The target was a PLAT domain-containing protein from Streptomyces. Its binding site combined strand residues, including Y37, R47 and L58, with loops around Q20 and Q54 and a helix bearing W98, E99, M102 and D103. All structures and outcomes described here came from computational prediction, and no affinity was measured.

Target sequence: MTKVKVRFTGAASHNEGITQGASSLETGIEYQVLEIYTQSEGPNFIRIESIPGQLPGLFDSRLFHVTQSEIPINWRTFIGTNGGISIRPALWHAPGFWESLMDGEEWAVGCYHDEKEKIEST

Starting binder sequence: GIVTRTAEGKYKDLDTPEDQRRVARELLKKIRKDFSGIEYVSLSYNPKTGIVILEAEKYEEDEQ

The predicted pose of the binder on its target:
């Protein structure tokens, strides 16, 4: 029903800090946003599975045009003690979720895939 | 204030999710040697260069 989607507009007009990892993106391709993350000081980031089936990365939001902007009802906002603001599916706010996903813990891997499938099927 | 740490490495043929998780775990281990209480972590991968960067963040009170 509701999704947040962005289109990669290309890296050519941006500096190296903005374009880290952008070579995994294809210009003109629309991507499903999995998280919106704003550091307490710095740019806004979006989390995208730029290479299907691989770990999602954070990309500077300036690399994209927003094509769908409706936040799904099961997403929650969390303000961390580090001052960062994250908007993502509620279940992904479990303590240490991203770290556990990267460690390959079964609970996090399963939770990630289950919630991602829900996002993609709507 | 906000404290960050990064670890990076150069890797070939990260073809599967398991490969990326193995690399992420390796980089996390490097960070964890002297950086505890991680509150947020992100990973970026540049397939053209093979460079993977993991960044960890936490908040520490400024009492010096």
């Amino acid at each position: 029903m509701t999704k947040v989607k962005v289109r990669f507009t290309g890296a050519a007009s941006h500096n190296e800090g903005i374009t880290q990892g952008a070579s995994s993106l294809e210009t003109g391709i629309e991507y499903q946003v999995l998280e919106i993350y704003t550091q307490s000081e710095g740019p806004n980031f979006i989390r995208i599975e730029s290479i299907p089936g691989q770990l999602p990365g954070l990309f500077d939001s300036r690399l994209f045009h927003v094509t769908q902007s409706e936040i799904p009802i099961n997403w929650r906002t969390f303000i961390g003690t580090n001052g960062g603001i994250s908007i993502r599916p509620a279940l992904w706010h479990a303590p240490g979720f991203w770290e556990s996903l990267m460690d390959g813990e079964e609970w996090a891997v399963g939770c990630y895939h289950d919630e991602k499938e829900k996002i993609e099927s709507t | 204030g906000i404290v960050t740490r990064t670890a990076e490495g150069k890797y070939k043929d990260l073809d599967t999710p398991e490969d990326q998780r193995r690399v992420a775990r390796e980089l996390l281990k490097k960070i964890r040697k002297d950086f505890s209480g991680i509150e947020y972590v992100s990973l970026s991968y540049n397939p053209k260069t093979g460079i993977v960067i993991l960044e960890a963040e936490k908040y520490e009170e400024d009492e010096q």

The 64-residue minibinder met this site mainly through its first helix and second strand. Each candidate was compared with the reference, the best design up to that point, beginning with the starting binder. All mutations were in the binder.

Candidate 1 carried Q20F. Binder Q20, in the first helix, had lain against target Q54 and L55, hydrogen bonding to Q54 and the L55 backbone. The candidate was predicted to bind more weakly and could not be placed reliably. Phenylalanine cannot make those side-chain bonds, and in this background it apparently offered too little in exchange.

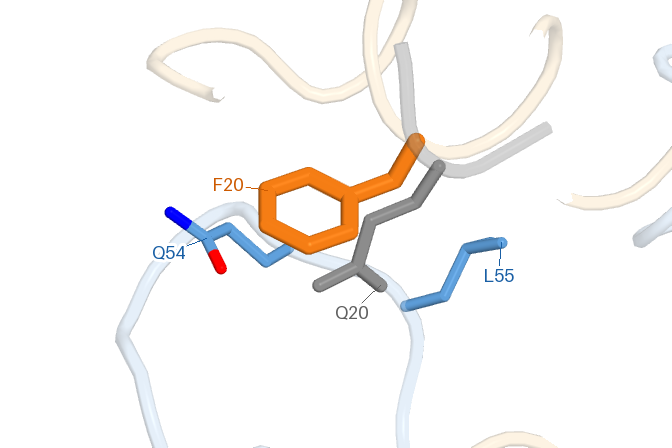
Q20F near target Q54 and L55, with the old side chain in gray, the new one in orange and target residues in blue. Throughout, dashed lines are the polar contacts of just the one model drawn; a bond that most other predictions lack is treated as absent in the text.

Candidate 2 combined P17L, R21S, L43M and E57S. In the helix, P17 had touched target G53, and R21 had touched L55 and V109. On the strands, L43 had contacted target L55 and M102, and E57 had hydrogen bonded to Y37. The modelled interaction got weaker, leaving the pose uncertain. Shortening R21 and E57 may have sacrificed contacts, but neither change was isolated.

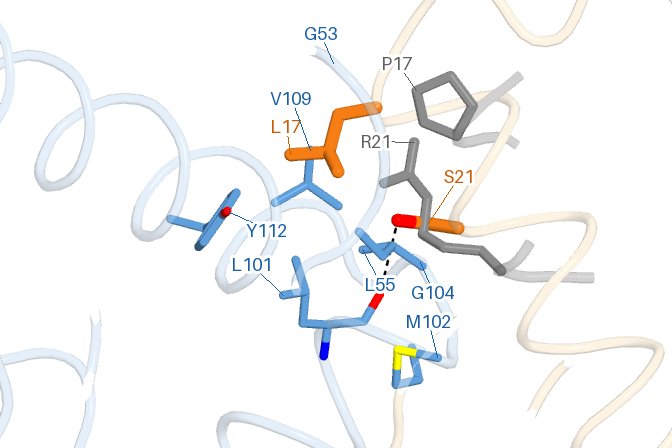
R21S and P17L, with target residues including G53, L55 and V109.

Candidate 3 introduced S42A in the second strand, where serine had rested on target L58. This was predicted to be beneficial, and the candidate became the reference. Alanine kept the L58 contact, while binder I53 gained target Q20 and binder R21 lost V109. A small nonpolar group may have suited the leucine better in this pose.

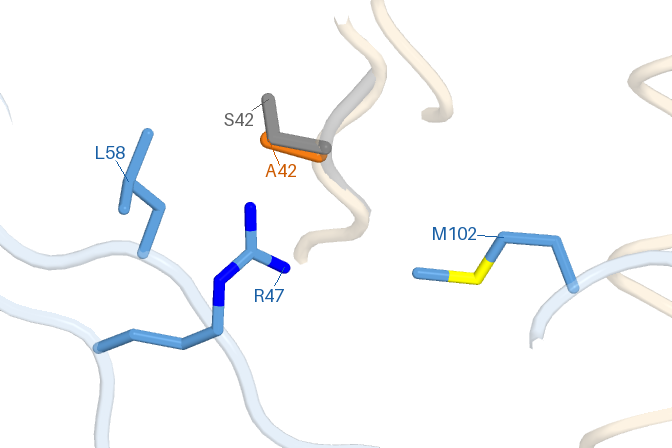
S42A with target R47, L58 and M102.

Candidate 4 carried I2F, L28R, R32Q and A42R. I2 had touched target Q39 and N82, L28 had touched E99, and A42 had touched L58, while R32 had formed salt bridges with E99 and D103. It was a far poorer predicted binder, with no dependable pose. Lost charge pairing at position 32 and crowding at 42 were both plausible causes.

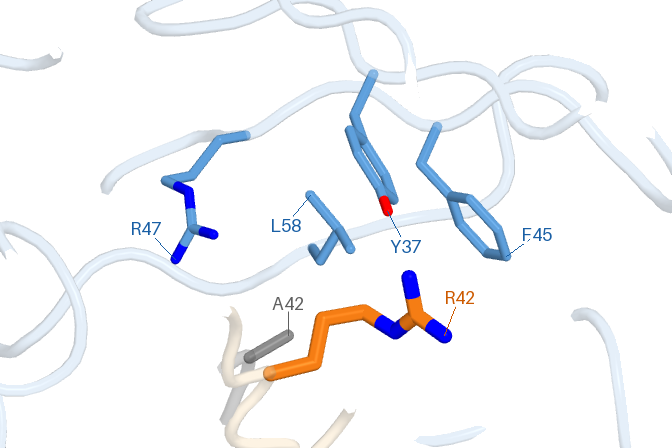
A42R laid onto the reference pose, with target Y37, F45, R47 and L58.

Candidate 5 paired A42S, at the contact with target L58, with Y59W in the third strand, where tyrosine had met target T81 and N82. The pair was expected to hurt. S42 still touched L58, but W59 retained only N82, and binder I53 lost target Q20. Slightly sparser packing may have been responsible.

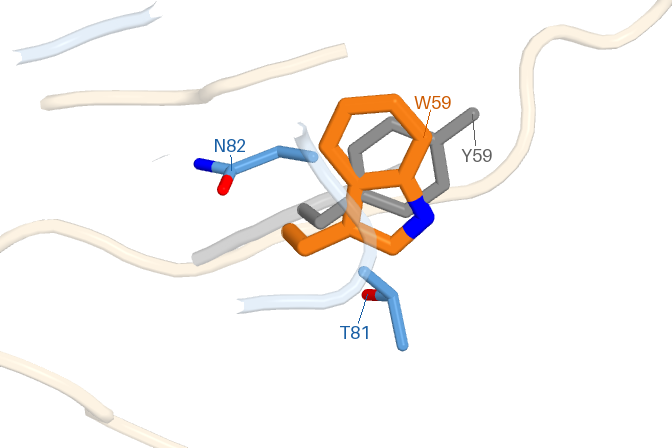
Y59W beside target T81 and N82.

Candidate 6 comprised I2T, R25Y, N46S and I53S. I2 had contacted target Q39 and N82, and I53 had contacted target Q20. R25 had hydrogen bonded to the target D103 backbone, and N46 to S23. Predicted binding was weaker and the placement unreliable. Trading both isoleucines for small polar residues may have reduced packing, although the hydrogen bonds were also at risk.

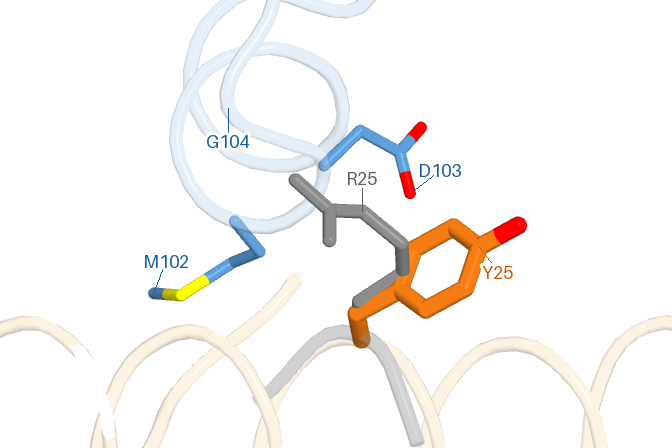
R25Y with target M102, D103 and G104.

Candidate 7 introduced S44F in the second strand, replacing a serine that had touched and hydrogen bonded to target Q20. It was predicted to bind much more weakly, and no convincing complex emerged. The mutation removed a hydroxyl and added a large ring that this version of the interface apparently could not accommodate.

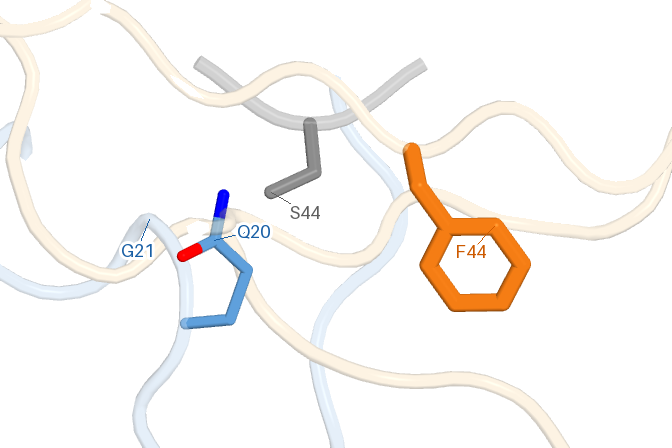
S44F laid onto the reference pose, beside target Q20 and G21.

Candidate 8 combined P17I, Q20M, I38K and A42E. The old residues had contacted, respectively, target G53, the Q54 and L55 pair, E99 and L58. The set was predicted to be strongly deleterious and gave no trustworthy pose. Placing a charge against L58 may have been costly, but its effect could not be separated from the others.

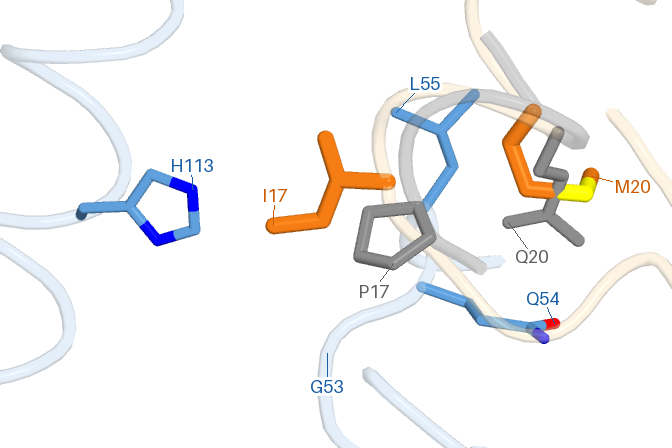
P17I and Q20M laid onto the reference pose, with target G53, Q54, L55 and H113.

Candidate 9 carried I38V, in the loop before the second strand, where isoleucine had leaned on target E99. The modelled interaction got much weaker, and the pose became doubtful. Valine is only one carbon smaller, and the known contact did not explain so large an effect.

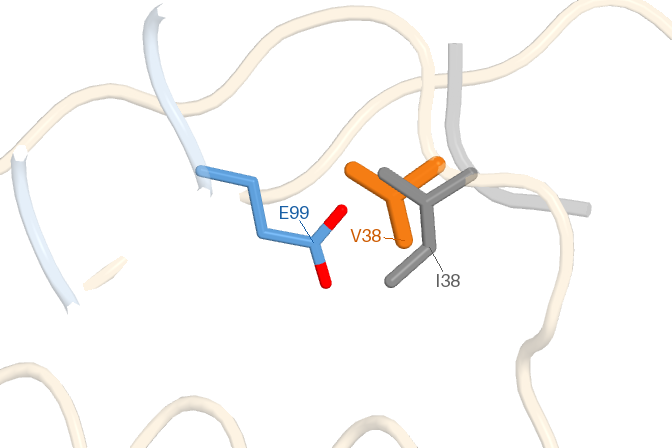
I38V beside target E99.

Candidate 10 introduced Y40R in the second strand. The tyrosine had nestled against target E35, Y37 and W98 and hydrogen bonded to E35 and R47. The result was a poorer predicted binder of uncertain orientation. Arginine could in principle pair with E35, but it lacked the aromatic ring and may have been repelled by R47.

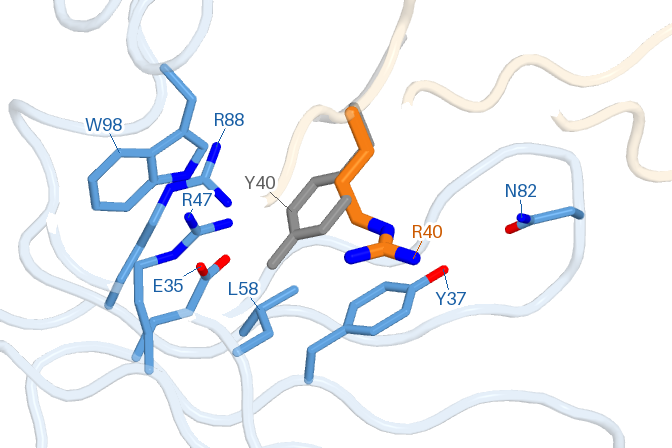
Y40R among target residues including E35, Y37, R47 and W98.

Candidate 11 carried Q20Y, Y45H, K48H and I53H. Binder Q20 had hydrogen bonded to target Q54 and L55, while Y45, K48 and I53 had touched target I51, S23 and Q20, respectively. Together the mutations were expected to hurt greatly, and the binder could not be positioned with confidence. Histidine may have packed less well at positions 45 and 53, though no single cause was established.

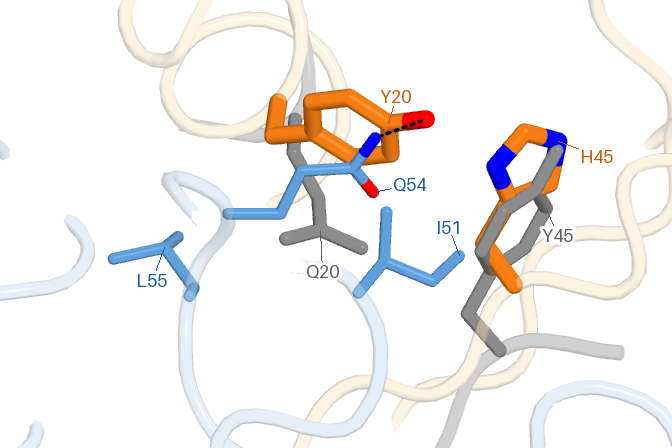
Q20Y and Y45H with target I51, Q54 and L55.

Candidate 12 introduced R32D at the helix position that had formed salt bridges with target E99 and D103. The mutation was predicted to be strongly deleterious, with no reliable binding mode. Reversing the charge probably turned attraction to these acidic residues into repulsion.

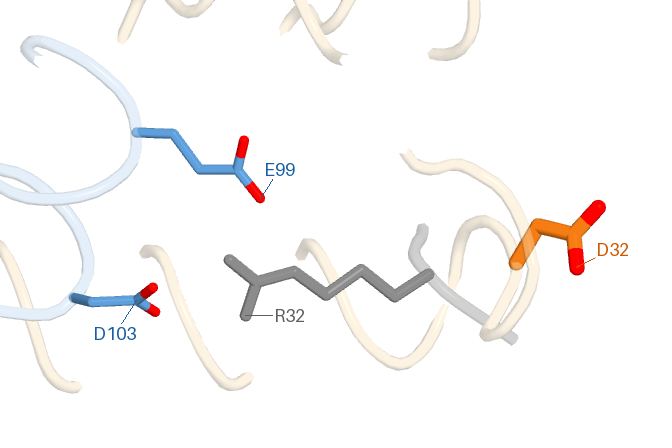
R32D laid onto the reference pose, with target E99 and D103.

Candidate 13 carried L14F, in a loop where L14 had made a backbone hydrogen bond to target Q54. It was predicted to bind more weakly, and its pose was unresolved. A backbone bond need not depend on the side chain, so the contact did not explain the result.

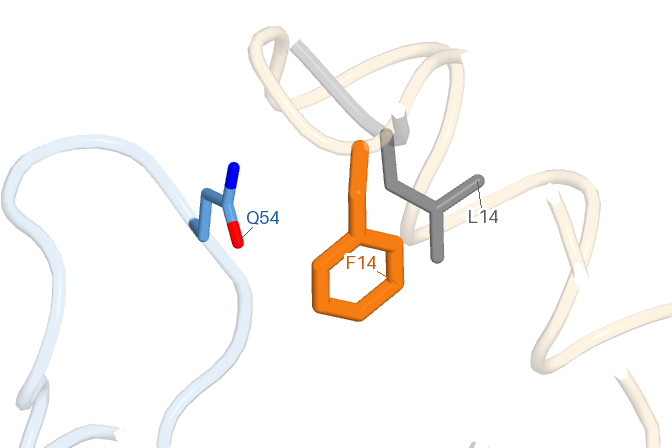
L14F near target Q54.

Candidate 14 combined D15N, A42S, N46D and Y59W. D15 had only grazed target Q54, A42 had touched L58, N46 had hydrogen bonded to S23, and Y59 had met T81 and N82. The modelled interaction got stronger, and all four mutations passed into the new reference. N15 made no persistent contact, S42 and W59 kept their predecessors' partners, and D46 kept the S23 bond while also reaching target G21. Binder L43 gained contact with target L55, and E57 a hydrogen bond to N82. Because A42S and Y59W had been unfavorable in candidate 5, the improvement depended on D15N, N46D or both. Aspartate may have been a better acceptor for the S23 hydroxyl.

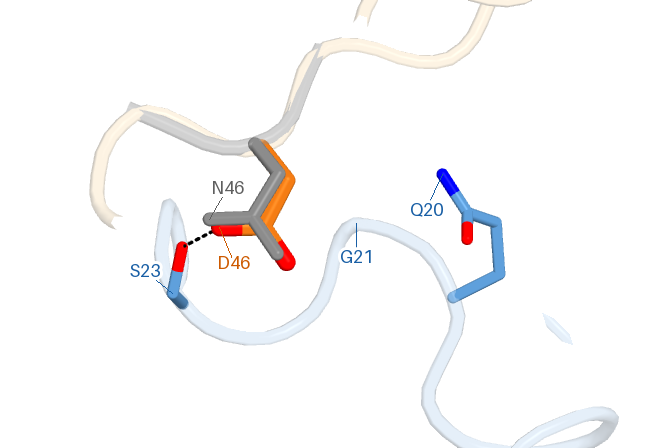
N46D with target Q20, G21 and S23.

Candidate 15 paired Q20F with S44F. Binder Q20 had hydrogen bonded to target Q54 and the L55 backbone, and S44 to target Q20. It was predicted to bind far more tightly and became the reference. F20 rested on Q54, while F44 lay against target G21, G57, L58 and F59. Binder R21 regained V109, L28 gained M102, and R25 exchanged its bond to the D103 backbone for a backbone-to-backbone bond with M102. Binder I2 lost N82, and P17 lost G53.

Each phenylalanine had been unfavorable alone. Together they may have allowed the binder to settle differently, burying F44 against a nonpolar patch whose glycines left room for a ring. However, the single mutations had been tried before the changes of candidate 14, so that background may also have contributed.

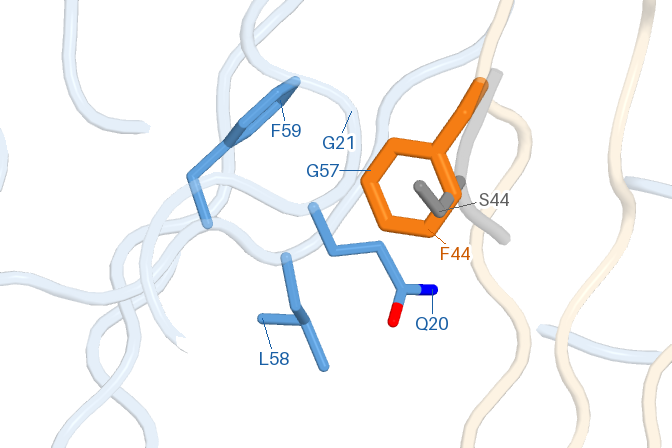
S44F with target Q20, G21, G57, L58 and F59.

Candidate 16 carried the helix mutations R21V and R32H. R21 had lain against target L55 and V109, and R32 had paired with E99 and D103. Predicted binding was much weaker, without a credible pose. Histidine is shorter and mostly uncharged, so it probably failed to sustain the salt bridges, although reduced reach at position 21 may also have mattered.

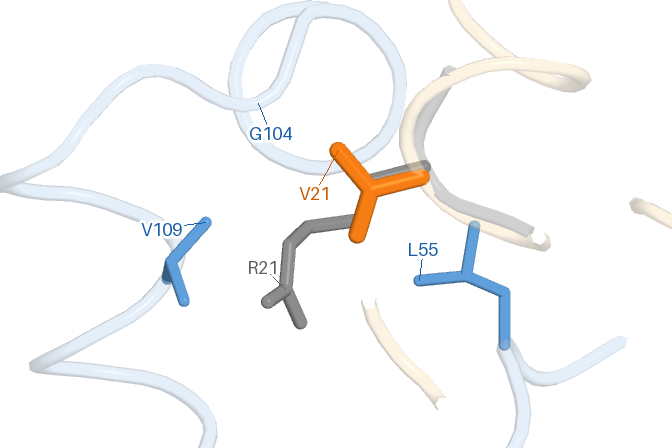
R21V laid onto the reference pose, with target L55, G104 and V109.

The best design overall was candidate 15, a far better predicted binder than the start, with a confidently modelled interface. It retained D15N, Q20F, S44F, N46D and Y59W, and position 42 had returned to serine.

Final binder sequence: GIVTRTAEGKYKDLNTPEDFRRVARELLKKIRKDFSGIEYVSLFYDPKTGIVILEAEKWEEDEQ

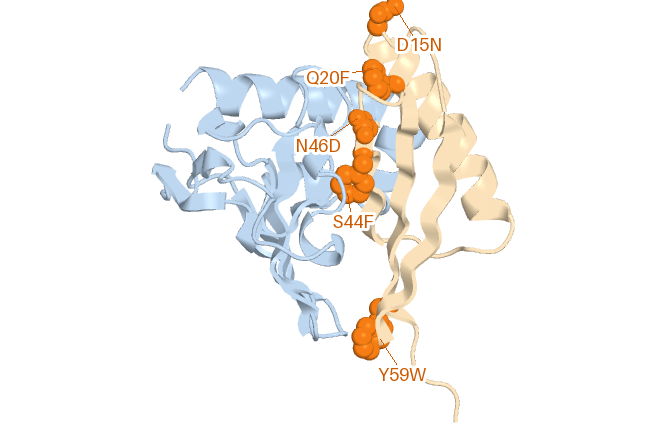
The final complex, with the target in pale blue, the binder in pale orange and side chains differing from the start as orange spheres.

For this target, the predictions favored a binder strand that combined backbone hydrogen bonds with nonpolar packing. Binder V41 and L43 bonded through their backbones to target R47 and P56, and both touched M102. Aromatic Y40 lay against target Y37, L58 and W98, while position 42 was alanine or serine in every reference. Phenylalanine at binder position 44, facing target G57, L58 and F59, was favored only alongside F20 in the later background.

On the helix, the predictions favored arginine at binder position 32, opposite target E99 and D103, with A24 and L28 against M102 and the long R21 reaching L55 and V109. At the edges, the best design kept I38 against target E99, D46 beside S23 and E57 bonded to Y37 and Q39. The predictions argued against an acidic residue at binder position 32, valine at 38, arginine at 40, phenylalanine at 14, and either phenylalanine at 20 or 44 without the other. Large charged residues at 42 also appeared unfavorable, although they were tried only in combinations.